Editing a minibinder against a Halorubrum DUF7718 protein

The target is a DUF7718 domain-containing protein from Halorubrum, or possibly one domain of it.

Target sequence: MTNSSTPEHRHAHPDADYSVPVKYGRSRVNVEIGITDGSVDWFLVQLEENIGEQYGERDWRQVARFDHHPDSAWGHDVESERLHLDLYRGGKKVDVQRGFPAVTAENAPAYCERFLTERADDLLERYGPQNG

Starting minibinder sequence: MITAREAYEQLREYIRRQRGSARLTVRQLKSLLFRFYLRQPANSLSARVALEAAARLAKENGDEENYRFFRERAS

Every structure here is a computed model of binder and target together, so the outcomes are predictions rather than measurements.

Q: What happens when the binder's lysine 30 goes to arginine and phenylalanine 34 to valine?

A: The candidate is a poorer predicted binder than the starting design, and neither edit is kept. Both positions lie on the binder's second helix. Lys30 forms a salt bridge with target Asp15 and a hydrogen bond to its backbone, while Phe34 rests against target Ala16, Ile33 and Ile35. The candidate cannot be placed reliably, so its new contacts are unknown. Valine may be too small to cover that hydrophobic patch, but this pair cannot separate the two effects.

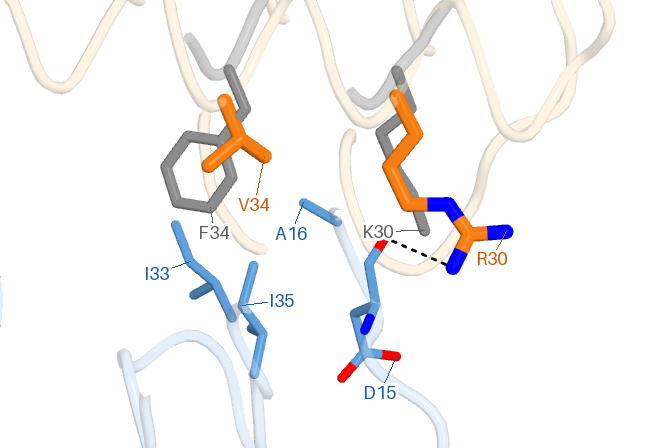
Lysine 30 to arginine and phenylalanine 34 to valine, with old side chains in gray, new ones in orange, and target Asp15, Ala16, Ile33 and Ile35 in blue. Throughout, dashed lines are the polar contacts of just the one model drawn; the text counts only contacts that most of the models share.

Q: What about serine 31 to tyrosine together with arginine 35 to isoleucine?

A: This pair is predicted to weaken binding greatly, so the starting design stands. On the second helix, Ser31 touches target Ala16 and hydrogen bonds to the backbone of Asp17. Binder Arg35 lies against target Tyr18 and forms a salt bridge with Glu113. No dependable binding arrangement emerges after the edits. Tyrosine's bulk, the lost positive charge or both could be responsible.

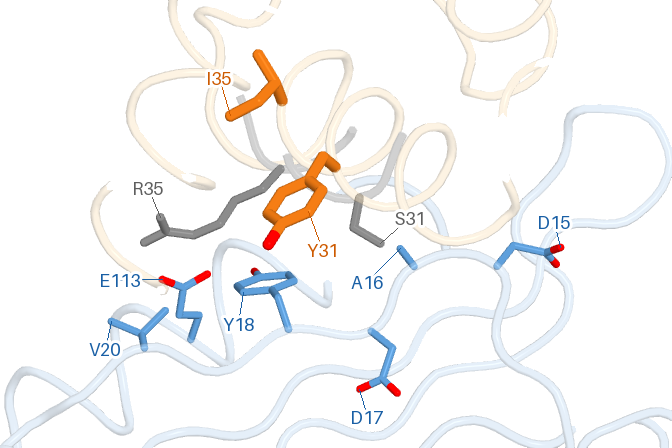
Serine 31 to tyrosine and arginine 35 to isoleucine, with target Ala16, Asp17, Tyr18 and Glu113.

Q: How does changing glutamate 72 to arginine, on the binder's fourth helix, play out?

A: Predicted binding is about the same, and the edit is not carried forward. Glu72 only grazes target Gly38, whereas arginine donates a hydrogen bond to that residue's backbone. An extra bond at the edge of an interface, where water competes for it, may be worth little.

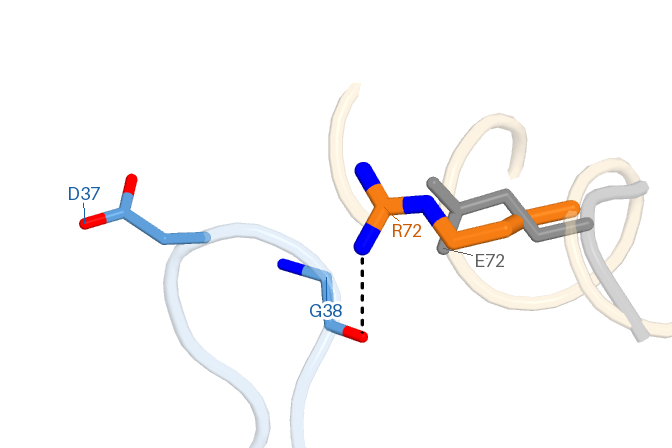
Glutamate 72 to arginine, with target Asp37 and Gly38.

Q: What comes of arginine 39 to threonine plus asparagine 66 to histidine?

A: The candidate outperforms the starting design in silico and becomes the best design so far, with both edits kept. On the second helix, Arg39 has no consistent target contact, and Thr39 just brushes target Ala110. On the fourth, His66 preserves the hydrogen bond that Asn66 makes to target Asp15 and also sits snugly against that residue. Meanwhile, binder Lys30 stops packing against Asp15, and binder Asp63 no longer holds its negative charge near it. A better fit around Asp15 is a plausible reason, though neither edit can be credited alone.

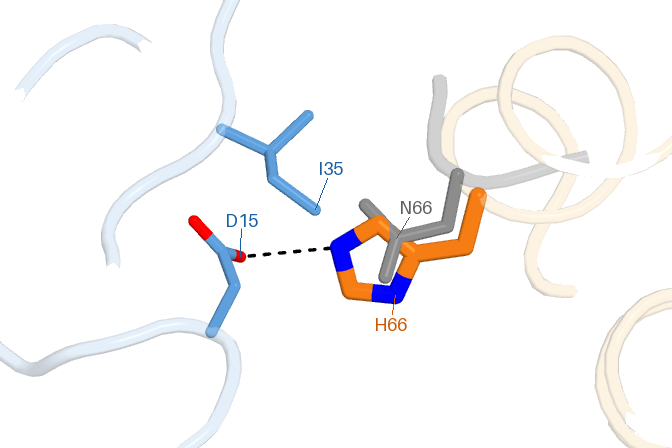
Asparagine 66 to histidine, with target Asp15 and Ile35.

Q: Starting from that design, what does lysine 30 to isoleucine do?

A: It gives a much poorer predicted binder and is dropped. Lys30 donates a hydrogen bond to the backbone of target Asp15, which isoleucine's hydrocarbon side chain cannot do. The modelled complex becomes uncertain, suggesting that this spot needs a long, polar side chain.

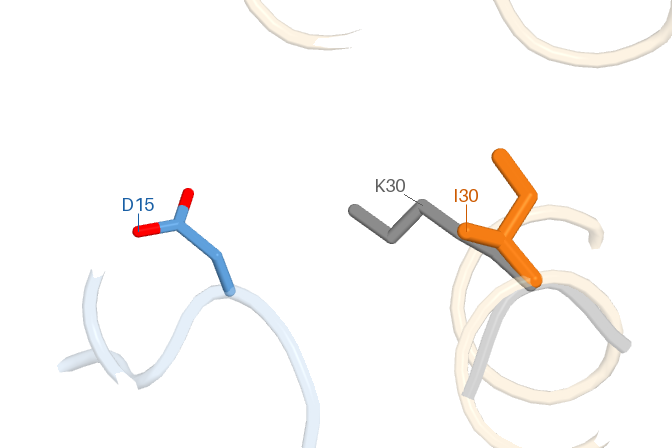
Lysine 30 to isoleucine, with target Asp15.

Q: How does serine 31 to threonine fare?

A: It underperforms the best design so far by a wide margin in silico, and serine stays. Ser31 fits against target Ala16 while bonding to the Asp17 backbone, but the threonine candidate has no trustworthy placement. Threonine retains a hydroxyl and adds only a methyl group, so the likely problem is a shortage of room beside the target's strand.

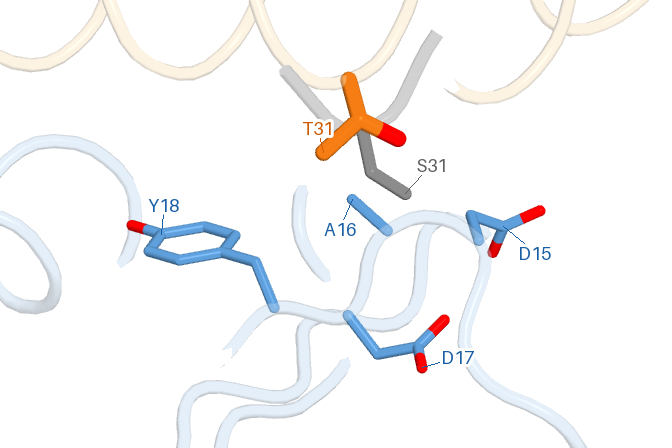
Serine 31 to threonine, with target Asp15 through Tyr18.

Q: What is the effect of arginine 73 to lysine?

A: The edit is predicted to weaken binding sharply and is set aside. From the fourth helix, Arg73 hydrogen bonds to the backbone of target Gly38 and lies along Glu106, forming a salt bridge with it. Where the lysine candidate sits is unclear. Lysine keeps the charge, but its single amino group probably cannot span both target loops as arginine's broad guanidinium group does.

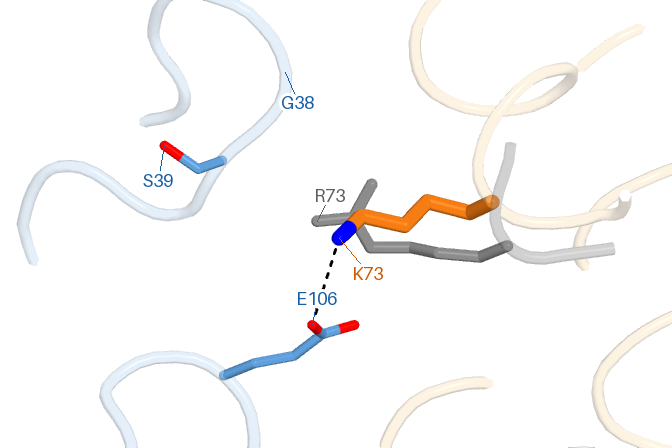
Arginine 73 to lysine, with target Gly38, Ser39 and Glu106.

Q: And serine 31 to asparagine?

A: This candidate is a poorer predicted binder, so Ser31 remains. Asparagine keeps serine's contacts with target Ala16 and the Asp17 backbone, and adds a contact with Tyr18 and a hydrogen bond to the Asp17 side chain. Elsewhere, binder Arg27 loses its packing against target His13. The added contacts do not explain the decline, although fitting in a larger residue may disturb its neighbors.

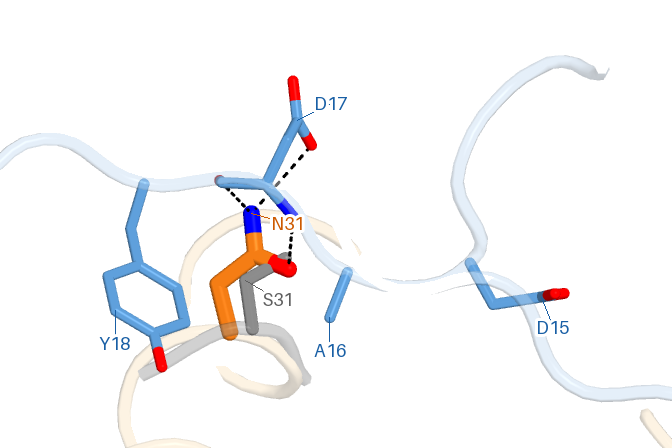
Serine 31 to asparagine, with target Ala16, Asp17 and Tyr18.

Q: What follows from changing glutamate 65 to arginine?

A: The candidate heavily underperforms in silico and is not kept. Glu65, on the fourth helix, hydrogen bonds to the backbone of target Asp37 despite lying near that residue's negative charge. Reversing the charge looks helpful on paper, yet it leaves no convincing model of the complex. The backbone bond or glutamate's fit may matter more than the repulsion.

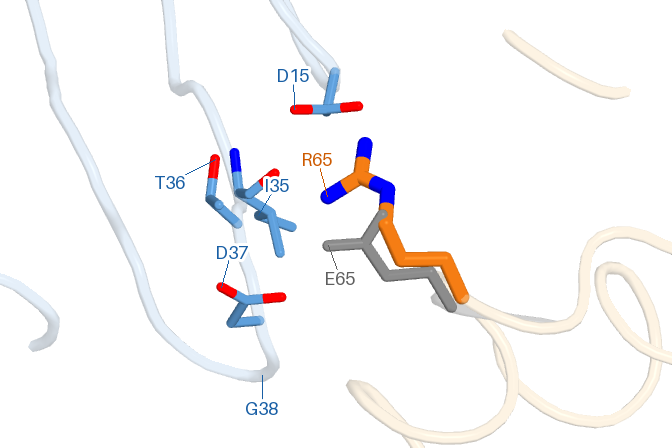
Glutamate 65 to arginine, overlaid on the earlier design's pose, with target Thr36, Asp37 and Gly38.

Q: What does lysine 30 to arginine do on its own?

A: It is predicted to strengthen binding and joins the best design so far. Arg30 makes the same hydrogen bond to the backbone of target Asp15 as lysine does. The gains appear nearby, where binder Arg27 now rests against target Pro14 and binder Ser31 against target Asp17, so arginine may seat the helix better. This also casts suspicion on valine 34 in the first candidate, although the binder has since changed at positions 39 and 66.

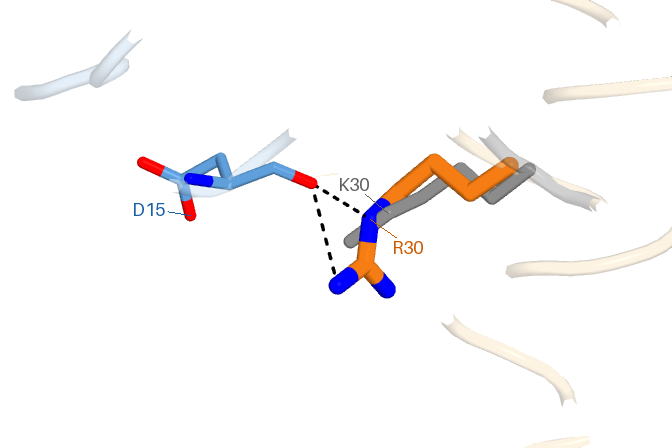
Lysine 30 to arginine, with target Asp15.

Q: With Arg30 in place, how does serine 31 to threonine turn out?

A: It is again a far poorer predicted binder and is discarded. Serine now touches both target Ala16 and Asp17 and retains its backbone hydrogen bond, while threonine leaves the binder's position unresolved. The same result in two backgrounds supports the idea that a branched side chain does not fit here.

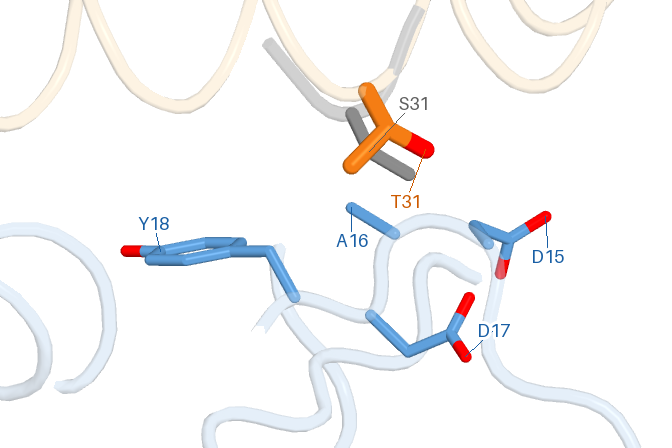
Serine 31 to threonine, beside target Asp15, Ala16, Asp17 and Tyr18.

Q: What about arginine 27 to histidine, on the second helix?

A: The candidate is a better predicted binder and becomes the best design so far. Arg27 touches target Pro14, bonds to its backbone and forms a salt bridge with Asp17. His27 instead nestles against target Asp15 and hydrogen bonds to Asp17, while binder Ser31 no longer presses against Asp17. The compact ring may suit this strand well enough to outweigh the lost salt bridge.

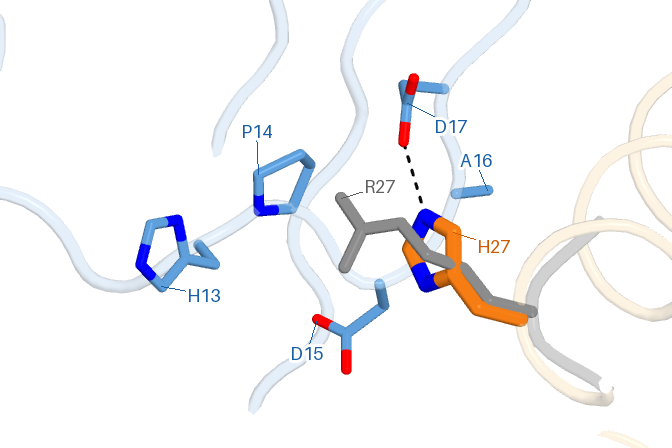
Arginine 27 to histidine, with target His13 through Asp17.

Q: Where does serine 31 to leucine lead?

A: It is predicted to weaken binding greatly, and serine is retained. Leucine's side chain cannot replace the hydrogen bond to the backbone of target Asp17, and it needs more space beside Ala16. With no reliable complex to inspect, crowding is an inference, but it agrees with the other substitutions here.

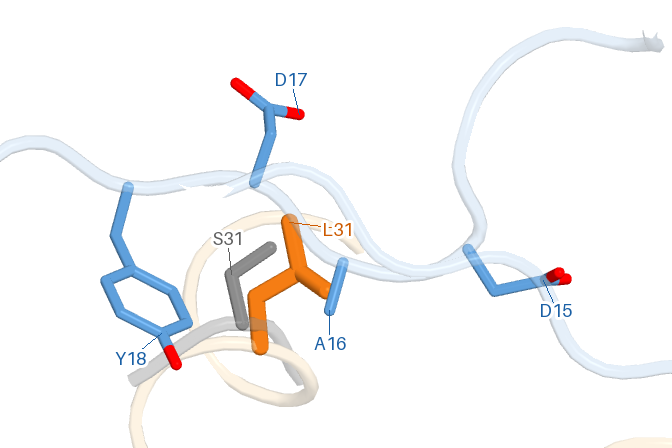
Serine 31 to leucine, overlaid on the earlier design's pose, with target Ala16, Asp17 and Tyr18.

Q: How does the design respond to changing histidine 66 to tyrosine?

A: It underperforms markedly in silico, so His66 stays. Like histidine, tyrosine lies against target Asp15 and hydrogen bonds to it, and it also reaches target Ile35. These contacts do not account for the large drop, a reminder that touching more of the target need not improve a design.

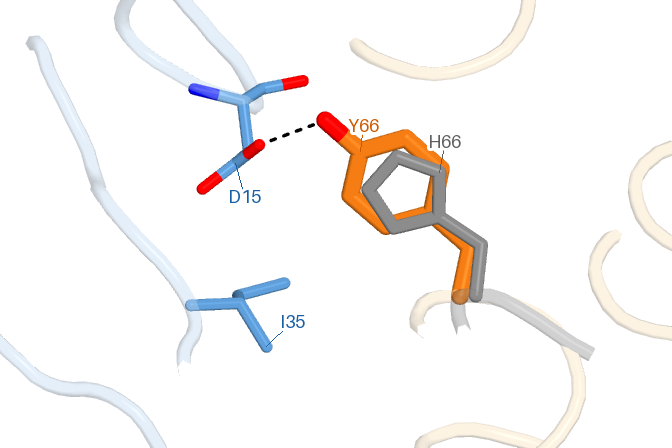
Histidine 66 to tyrosine, with target Asp15 and Ile35.

Q: What happens with arginine 30 to valine?

A: The result is a much poorer predicted binder, and the edit is dropped. Arg30 reaches the backbone of target Asp15 with a hydrogen bond, whereas the valine candidate finds no clear seat on the target. As with isoleucine, a branched hydrophobic residue seems unable to stand in for a long, positively charged donor.

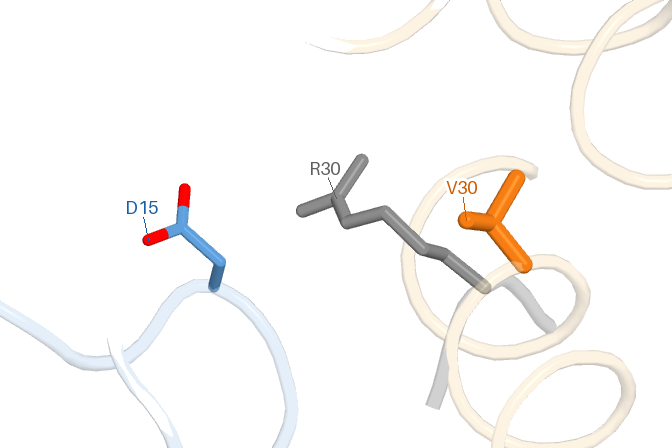
Arginine 30 to valine, overlaid on the earlier design's pose, with target Asp15.

Q: What does arginine 35 to leucine do?

A: It is predicted to weaken binding substantially and is not kept. Arg35 combines packing against target Tyr18 with a salt bridge to Glu113. Leucine might supply some packing but carries no charge, and the candidate's placement is uncertain. Losing the salt bridge is a likely cause, and may also have hurt the earlier pair that included isoleucine here.

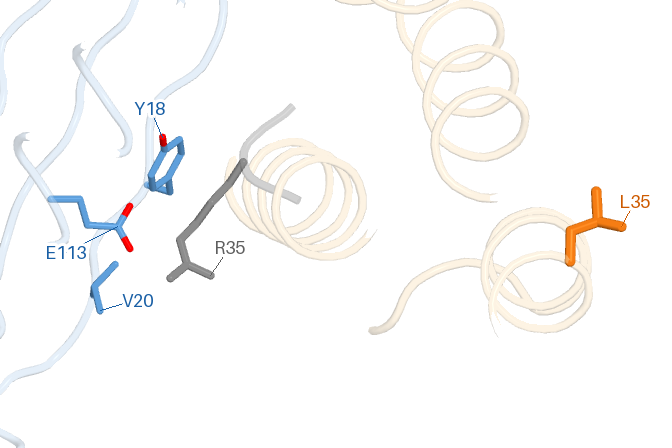
Arginine 35 to leucine, overlaid on the earlier design's pose, with target Tyr18, Val20 and Glu113.

The best design overall carries arginine 27 to histidine, lysine 30 to arginine, arginine 39 to threonine and asparagine 66 to histidine. It is a far better predicted binder than the starting design, and its interface is modelled with confidence.

Final sequence: MITAREAYEQLREYIRRQRGSARLTVHQLRSLLFRFYLTQPANSLSARVALEAAARLAKENGDEEHYRFFRERAS

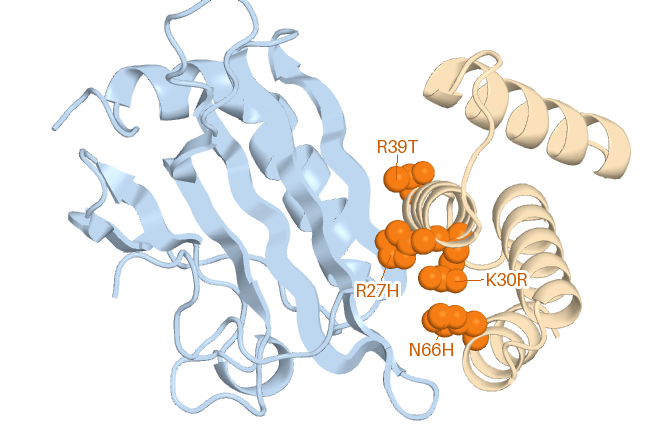
The whole final complex, with the target in pale blue, the binder in pale orange and the side chains that differ from the start as orange spheres.

The predictions favor a binder that meets the target's Asp15 to Tyr18 strand with closely fitting polar side chains. That means histidine at binder position 27, a long positive donor at 30, preferably arginine, and a small serine at 31. Histidine also appears to suit position 66, though its gain comes together with Thr39. Arginines at binder positions 35 and 73 pair with target Glu113 and Glu106, and binder Glu65 holds the backbone of target Asp37.

The modelled interface also uses aromatic rings. Binder Phe34 covers target Ala16, Ile33 and Ile35, binder Phe69 covers target Ile35, Gly38 and Ser39, and binder Tyr37 hydrogen bonds to target Glu106. None is edited alone, so the case for keeping them rests mainly on their contacts.

On the binder, the predictions argue against anything larger than serine at 31, aliphatic replacements at 30 or 35, arginine at 65, tyrosine at 66, lysine at 73 and probably valine at 34. Against this acidic site, side chain shape and well-placed hydrogen bonds appear to count for more than simply adding positive charge or extra contacts.